# Changing a nanobody against a bacterial toxin, one design at a time

Target, a toxin protein from Acidobacteriota: MANSYKITEFAVSDLKEIWEYIAEFNSESASRTINELTEKFHLLANNPMLGRTEHDYIIGLRSFPYKKYVIYYFPTENGVEIYRVFHGARNIEDSFEDYFEGLKS

Starting binder, a nanobody: QVQLVESGGGLVQAGGSLRLSCAASGRGFDMLTVAWFRQAPGKEREFVAAVRWDGRTEYADSVKGRFTISRDNAKNTVFLQMNSLKPEDTAVYYCAAVYLHLEVSNEEHYEYWGQGTQVTVSS

This is the structural model for those sequences.
């Protein structure tokens, strides 16, 4: 069984925003940044407990910093699920409200 | 989530051309990597070509110089232009997609699959 990662639609949207911001200045740098983050997703899939626990925000959530970004993810049976990717200075408590609303539905 | 529909297959003489289309529905097409795989009768499915979300392409050695993959994000569609077709290109061609994966030639990483379209190249 190979460990793998899946990327939530929330994280896809986050990565698109990151790409678009950098691409205004240099599209090759934007693509390189996304590829570097994706390499970290693979690392986390093989080492799901590597990130710091973030139970205070969401039970089971972990975080892993990379450059200016923080990758938020959940360990899964076969790897990880990448939930969000934020710039490190962001107020993250308000950003997770949509997760809890999605669970109620 | 993402649904893929292939079209454009058919019968063509050796040396001819066909253009396959893969229409995607669902969200986030511009973050999808889309690939074509093919399976000939009695053979394992093999990688043909991929176009990454960032526009970079990769091709199997057997099709380099003859096939061109491209994407049109406005139409949520990926195309495979197949020129100089040979009988050994005869196969069912499958469109496959995944968000943001770096390994484009490994079919195990692809989450979404079309039903396939038949390409037959006669000599």
């Amino acid at each position: 069984m190979a460990n793998s990662y899946k990327i939530t639609e929330f994280a896809v949207s986050d990565l698109k925003e990151i790409w678009e911001y950098i691409a205004e200045f240099n599209s090759e740098s934007a693509s390189r940044t996304i590829n570097e983050l994706t390499e970290k997703f693979h690392l986390l899939a093989n080492n799901p407990m590597l990130g710091r626990t973030e139970h205070d925000y969401i039970i089971g959530l972990r975080s892993f910093p990379y450059k200016k970004y923080v990758i938020y993810y959940f360990p899964t049976e076969n790897g990880v699920e990448i939930y969000r990717v934020f710039h490190g200075a962001r107020n993250i408590e308000d950003s997770f409200e949509d997760y809890f609303e999605g669970l109620k539905s | 989530q993402v649904q893929l529909v292939e079209s454009g297959g058919g019968l063509v003489q050796a040396g001819g051309s066909l253009r396959l289309s893969c229409a995607a529905s669902g969200r986030g097409f511009d973050m999808l990597t889309v690939a074509w795989f093919r399976q000939a009768p009695g053979k394992e499915r093999e990688f043909v070509a991929a176009v990454r979300w960032d526009g970079r392409t990769e091709y199997a050695d057997s099709v380099k110089g003859r096939f061109t993959i491209s994407r049109d994000n406005a139409k949520n569609t990926v195309f495979l232009q197949m020129n100089s077709l040979k009988p050994e290109d005869t196969a069912v061609y499958y469109c496959a997609a995944v968000y943001l994966h770096l390994e484009v030639s490994n079919e195990e990483h692809y989450e979404y699959w079309g039903q396939g379209t038949q390409v037959t190249v006669s000599s």

Every structure and every effect described here was computed, with effects judged by a structure prediction model's score for the interface; nothing was measured. Binder positions were counted straight along the chain, not by an antibody numbering scheme.

The site was mostly helical. The target's V12, L15, W19 and I34 offered greasy surface, I7 and Y5 added a strand edge, and E9, K16 and N35 supplied charge and polarity. The nanobody met it with three loops. In CDR1, D30 formed a salt bridge with the target's K16, and M31 lay against V12 and K16. In CDR2, R52 hydrogen-bonded to N35, W53 covered W19, S31 and I34, and D54 touched S31. In CDR3, Y99 met V12, L100 sat against I7 and L15, H101 met Y5, and L102 rested on T38 and E39. Each design below was compared with the baseline, the best design up to that point.

## 1. L to I at position 102

The CDR3 change from L to I at position 102 gave a variant with essentially unchanged predicted binding to the target, so the baseline stayed. L102 had rested on the target's T38 and E39; I102 made only slight contact with them and with Y5. Both side chains are hydrophobic and similar in size, which may be why little changed.

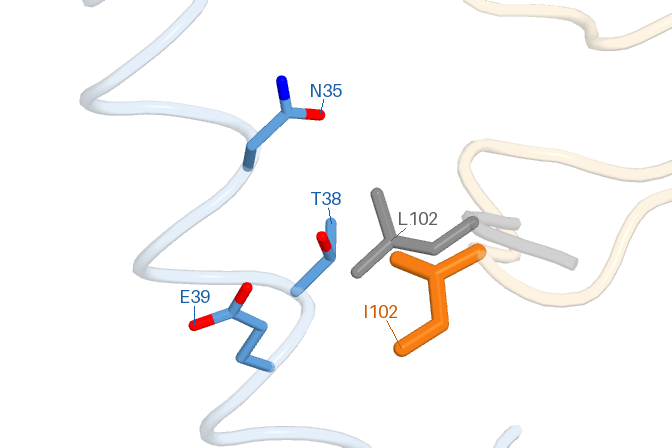
L to I at position 102, near the target's N35, T38 and E39; old side chain gray, new one orange, target residues blue. Throughout, dashed lines are the polar contacts of just the one model drawn; the description keeps to bonds found in a majority of the models.

## 2. Y to H at position 99

With Y changed to H at position 99, in CDR3, predicted binding appeared unaffected, and the baseline was kept. H99 still lay against the target's V12, as Y99 had. Elsewhere, the hydrogen bond from the binder's R52 to N35 disappeared. A likely reason for the even result is that histidine is also aromatic and kept the one contact this position had.

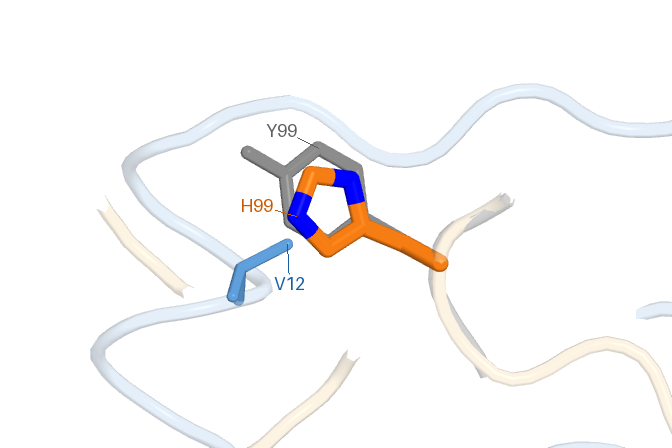
Y to H at position 99, beside the target's V12.

## 3. W to S at position 53

The binder was changed from W to S at position 53, in CDR2, and the predicted consequence was impaired binding. The baseline stood. W53 had spread over the target's W19, S31 and I34. The model gave no reliable placement for S53, so its contacts cannot be read. Serine is small and polar, and probably could not replace the tryptophan's broad aromatic surface.

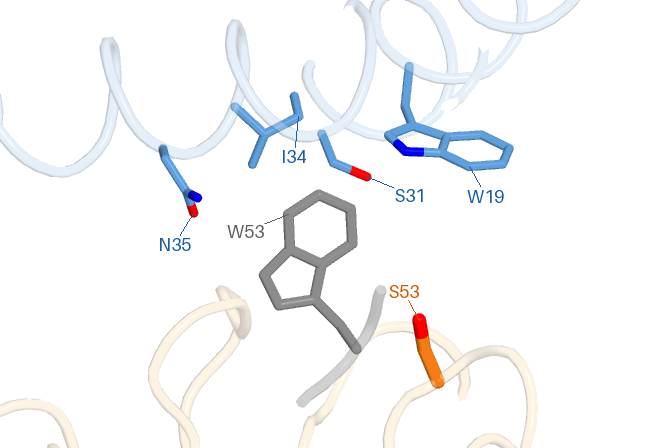
W to S at position 53, with the target's W19, S31, I34 and N35.

## 4. R to H at position 52

Following the change from R to H at position 52, in CDR2, the target was predicted to be bound better than by the baseline, and this design became the new baseline. R52 had hydrogen-bonded to the target's N35, while H52 had no lasting contact of its own. The gains lay nearby: W53 now hydrogen-bonded to N35, L100 moved from L15 to I34, and E111 came to rest on K6. Perhaps W53 took over the polar partner that the arginine had occupied.

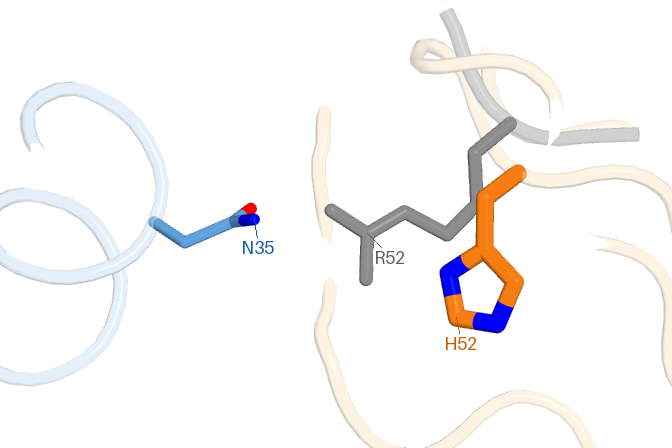
R to H at position 52, near the target's N35.

## 5. R to L at position 27, Y to F at position 99 and L to P at position 100

This triple variant, with one change in CDR1 and two in CDR3, showed much reduced predicted binding to the target, and the baseline was retained. R27 had formed a salt bridge with the target's E9, Y99 had met V12, and L100 had covered I7 and I34. None of the replacements was placed with confidence. Leucine cannot pair with E9's charge, which may have contributed, but the three changes came together and the blame cannot be divided.

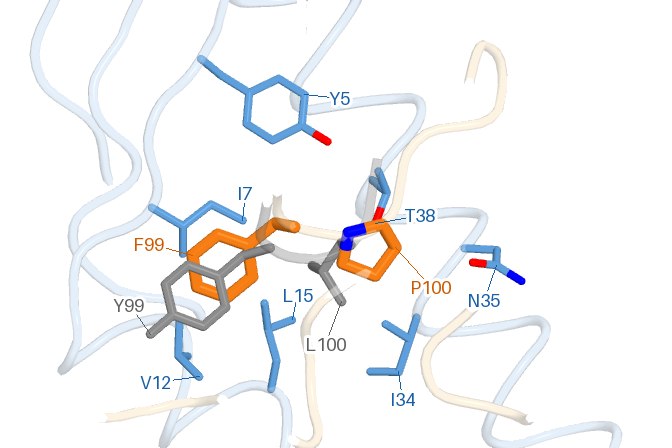
Y to F at position 99 and L to P at position 100, laid onto the earlier design's pose, with the target's I7, V12 and I34 among the residues drawn.

## 6. D to L at position 30, Y to L at position 99 and L to M at position 102

With these three changes, one in CDR1 and two in CDR3, predicted binding appeared greatly diminished. The baseline was unchanged. D30 had held its salt bridge with the target's K16, Y99 had touched V12, and L102 had rested on T38 and E39. No new side chain had a trustworthy position. L30 gave up the charge facing K16, but nothing here shows whether that loss, or either other change, was decisive.

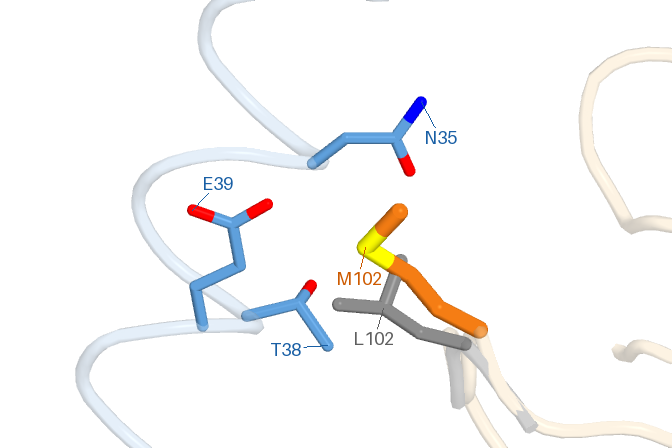
L to M at position 102, laid onto the earlier design's pose, with the target's N35, T38 and E39.

## 7. W to Y at position 53

The binder was changed from W to Y at position 53, and impairment was again the predicted result, so the baseline stayed. Y53 kept the hydrogen bond to the target's N35 and the contact with I34, but lost W19 and S31. Around it, D54 lost its hydrogen bond to N35, the backbone of H101 lost one to Y5, and E111 left K6; L100 gained L15. Tyrosine is aromatic but smaller, and these combined losses probably outweighed the one gain.

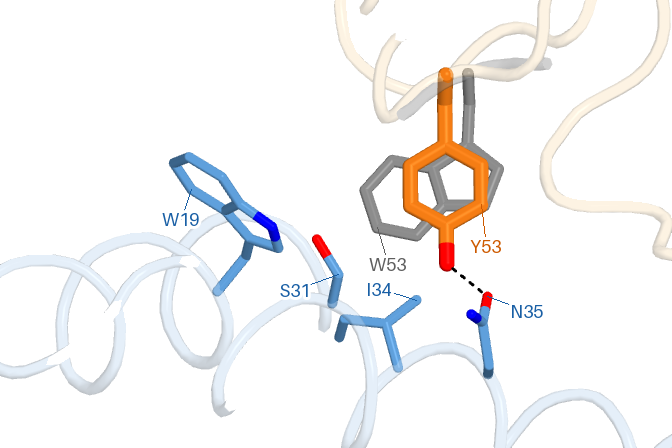
W to Y at position 53, with the target's W19, S31, I34 and N35.

## 8. L to R at position 100

Following the change from L to R at position 100, in CDR3, the target was predicted to be bound far worse than by the baseline, which was kept. L100 had sat against the target's I7 and I34. R100 had no dependable pose. A positive charge is poorly suited to a greasy pocket, the likeliest reason for the drop.

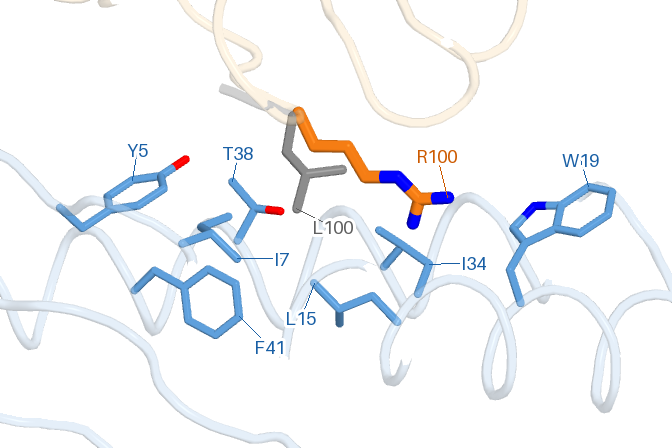
L to R at position 100, laid onto the earlier design's pose, with the target's I7, L15, W19 and I34 among the residues drawn.

## 9. R to K at position 56

The variant with R changed to K at position 56, in CDR2, showed about the same predicted binding to the target, and the baseline remained. R56 had made only marginal contact with the target's N35, and K56 made none that lasted. M31 gained W19 while E111 lost K6. The change kept the positive charge at a spot that had contributed little, which fits the flat result.

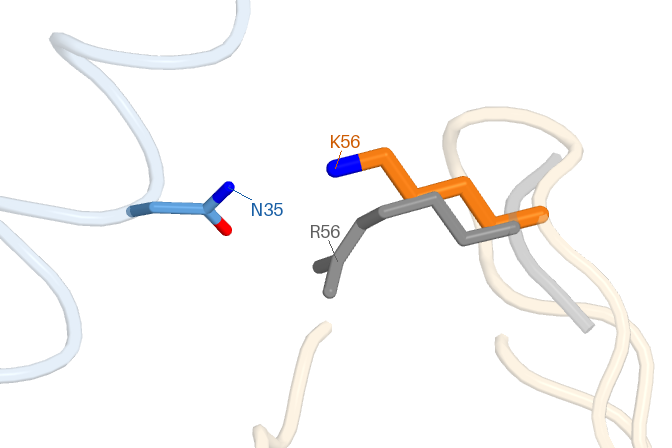
R to K at position 56, near the target's N35.

## 10. G to A at position 28, D to E at position 30 and D to N at position 54

With these three changes, two in CDR1 and one in CDR2, predicted binding appeared severely diminished, and the baseline stood. G28 had scarcely met the target's V12, D30 had paired with K16, and D54 had hydrogen-bonded to N35. None of the replacements was confidently placed. All three are chemically modest, E30 even keeping its negative charge, so the contacts do not explain so large a loss or say which change caused it.

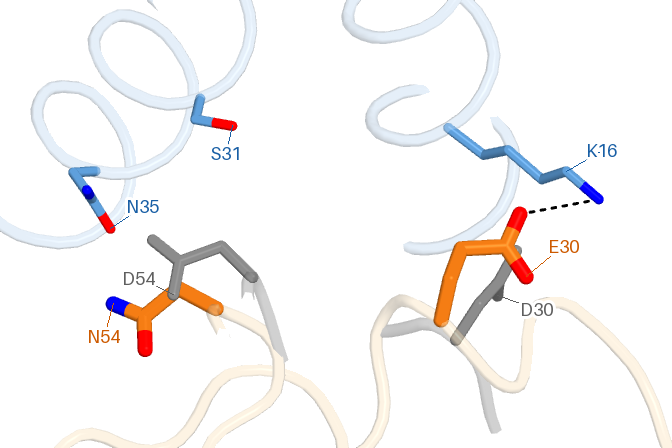
D to E at position 30 and D to N at position 54, with the target's K16, S31 and N35.

## 11. G to Y at position 28

The binder was changed from G to Y at position 28, in CDR1, and enhanced binding was the predicted outcome. This design became the baseline. Where G28 had hardly met the target's V12, Y28 covered E9, V12 and S13. M31 also gained L15, and Y99 gained a hydrogen bond to E9, while the backbone of H101 lost its bond to Y5. Glycine has no side chain, so the added aromatic surface is a plausible source of the gain.

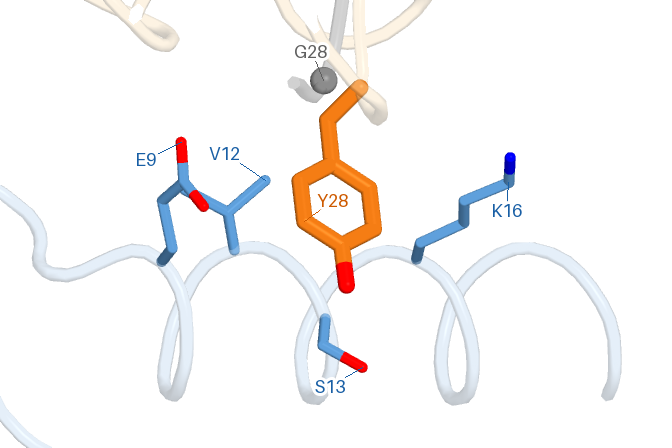
G to Y at position 28, with the target's E9, V12, S13 and K16.

## 12. Y to P at position 28, Y to D at position 99 and L to I at position 100

Following these three changes, one in CDR1 and two in CDR3, the target was predicted to be bound far worse than by the baseline, which was retained. Y28 had covered the target's E9, V12 and S13, Y99 had hydrogen-bonded to E9 and met V12, and L100 had met I7 and I34. The replacements lacked reliable positions. D99 would bring a negative charge towards E9, a possible contributor, though the effects cannot be separated.

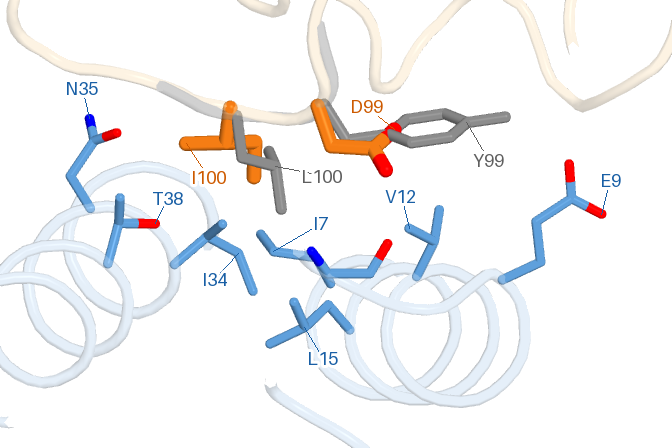
Y to D at position 99 and L to I at position 100, laid onto the earlier design's pose, with the target's I7, E9, V12 and I34 among the residues drawn.

## 13. L to K at position 100

The variant with L changed to K at position 100 showed strongly reduced predicted binding to the target, leaving the baseline in place. L100 had again been lying against the target's I7 and I34, and K100 could not be placed with confidence. As with arginine here, a charged side chain probably suited these hydrophobic neighbors badly.

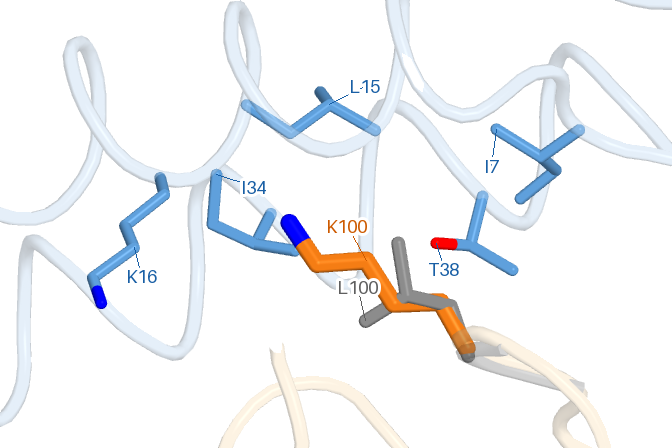
L to K at position 100, laid onto the earlier design's pose, with the target's I7, L15, K16, I34 and T38.

## 14. M to I at position 31

With M changed to I at position 31, in CDR1, predicted binding appeared drastically diminished, and the baseline was kept. M31 had reached the target's V12, L15 and K16, whereas I31 had no reliable pose. Isoleucine is also hydrophobic, so polarity does not account for the loss. Its shorter, branched shape may have suited the spot less well, but the contacts do not settle the matter.

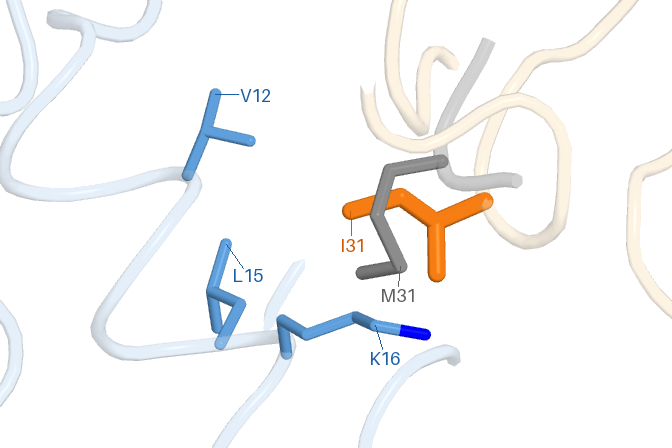
M to I at position 31, with the target's V12, L15 and K16.

## 15. W to Y at position 53

The binder was changed from W to Y at position 53 once more, now alongside Y28, and no net effect on binding was predicted. The baseline stayed. Y53 again kept the target's I34 and the hydrogen bond to N35 while losing W19 and S31. This time the neighboring contacts held, and the backbone of H101 regained its hydrogen bond to Y5, which may have offset the smaller ring.

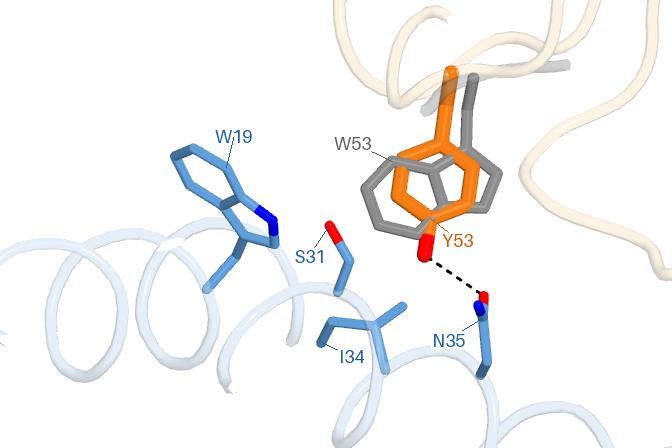
W to Y at position 53 in the later baseline, with the target's W19, S31, I34 and N35.

## 16. Y to E at position 99

Following the change from Y to E at position 99, the target was predicted to be bound worse than by the baseline, which remained. E99 still touched the target's V12 but lost the hydrogen bond to E9. M31 also lost L15, while the backbone of L100 gained a hydrogen bond to Y5. Two negative charges repel, so a glutamate near E9 was probably unfavorable.

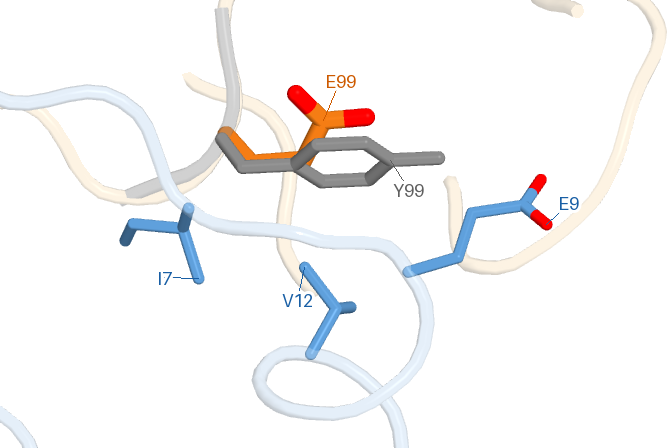
Y to E at position 99, with the target's I7, E9 and V12.

## 17. E to G at position 108

The variant with E changed to G at position 108, in CDR3, showed practically unchanged predicted binding to the target, and the baseline was kept. Neither E108 nor G108 had a lasting contact with the target, which is probably why removing the side chain and its charge mattered little.

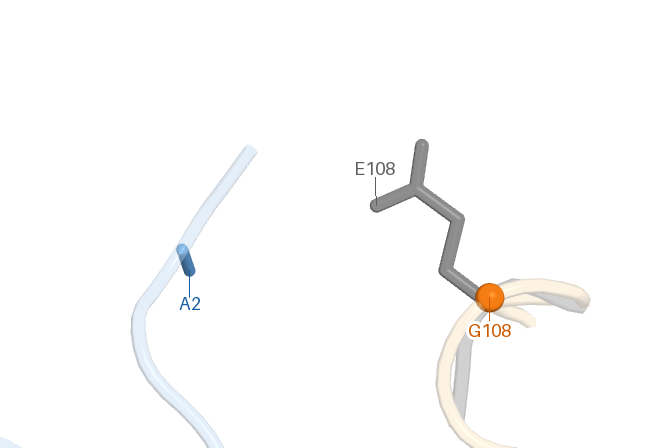
E to G at position 108, with the target's A2.

## 18. Y to L at position 28, D to S at position 30 and H to G at position 101

With these three changes, two in CDR1 and one in CDR3, predicted binding appeared enhanced, and the design replaced the baseline. L28 covered the same target residues as Y28: E9, V12 and S13. S30 gave up the salt bridge with K16, and G101 gave up H101's contacts with S4 and Y5. In exchange, the backbone of R27 hydrogen-bonded to K16, L100 shifted from I7 and I34 to F41, and L102 reached H42. W53 lost its hydrogen bond to N35. The new hydrophobic contacts may have repaid the polar losses, but no single change can take the credit.

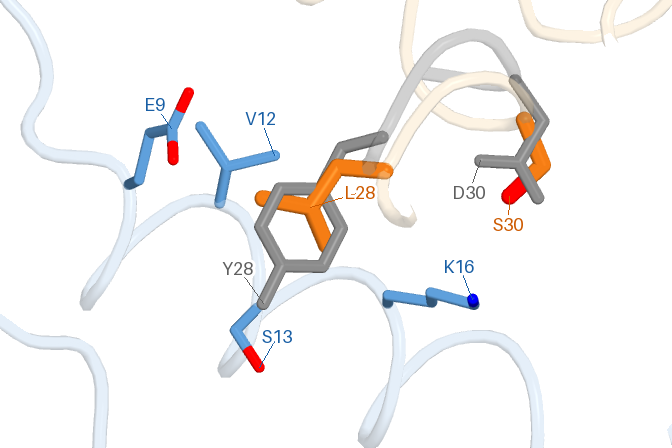
Y to L at position 28 and D to S at position 30, with the target's E9, V12, S13 and K16.

## The best design and what this target wants

The last design was the best overall, predicted to bind far better than the starting nanobody. It carried H52, L28, S30 and G101.

Final binder: QVQLVESGGGLVQAGGSLRLSCAASGRLFSMLTVAWFRQAPGKEREFVAAVHWDGRTEYADSVKGRFTISRDNAKNTVFLQMNSLKPEDTAVYYCAAVYLGLEVSNEEHYEYWGQGTQVTVSS

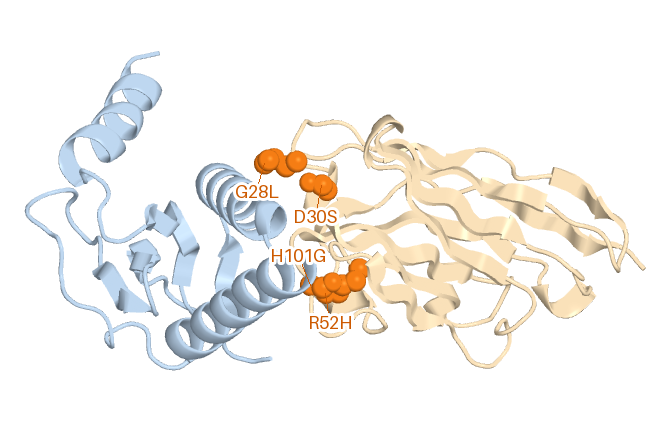
The whole final complex, target pale blue and binder pale orange, with the side chains that differ from the start as orange spheres.

The predictions favor a binder that lays hydrophobic and aromatic side chains over the target's helices. Position 100 carried much of this: L was favored, and R and K were each heavily penalized. Position 31 favored M over I, both hydrophobic, so shape may matter there as well as greasiness. Position 53 called for a large aromatic side chain: W was the safest choice, S was worse, and Y was worse in one baseline but neutral in a later one.

Position 28 rewarded a side chain that covers E9, V12 and S13. Y improved on G, and L did well as part of a trio. Position 99 favored Y, which met V12 and could hydrogen-bond to E9. H was tolerated in the starting design, before that bond appeared, while the negatively charged E was worse. Position 102 accepted L or I.

Polar contacts looked more replaceable. The hydrogen bond from R52 to N35 and the salt bridge from D30 to K16 were both absent from the best design, although D30 was lost only alongside other changes. Positions 56 and 108 tolerated the single changes tried. What the predictions most clearly advise against is charge at position 100, negative charge near E9, and a small polar residue in place of W53. The failed trios warn against their combinations, not against any one member.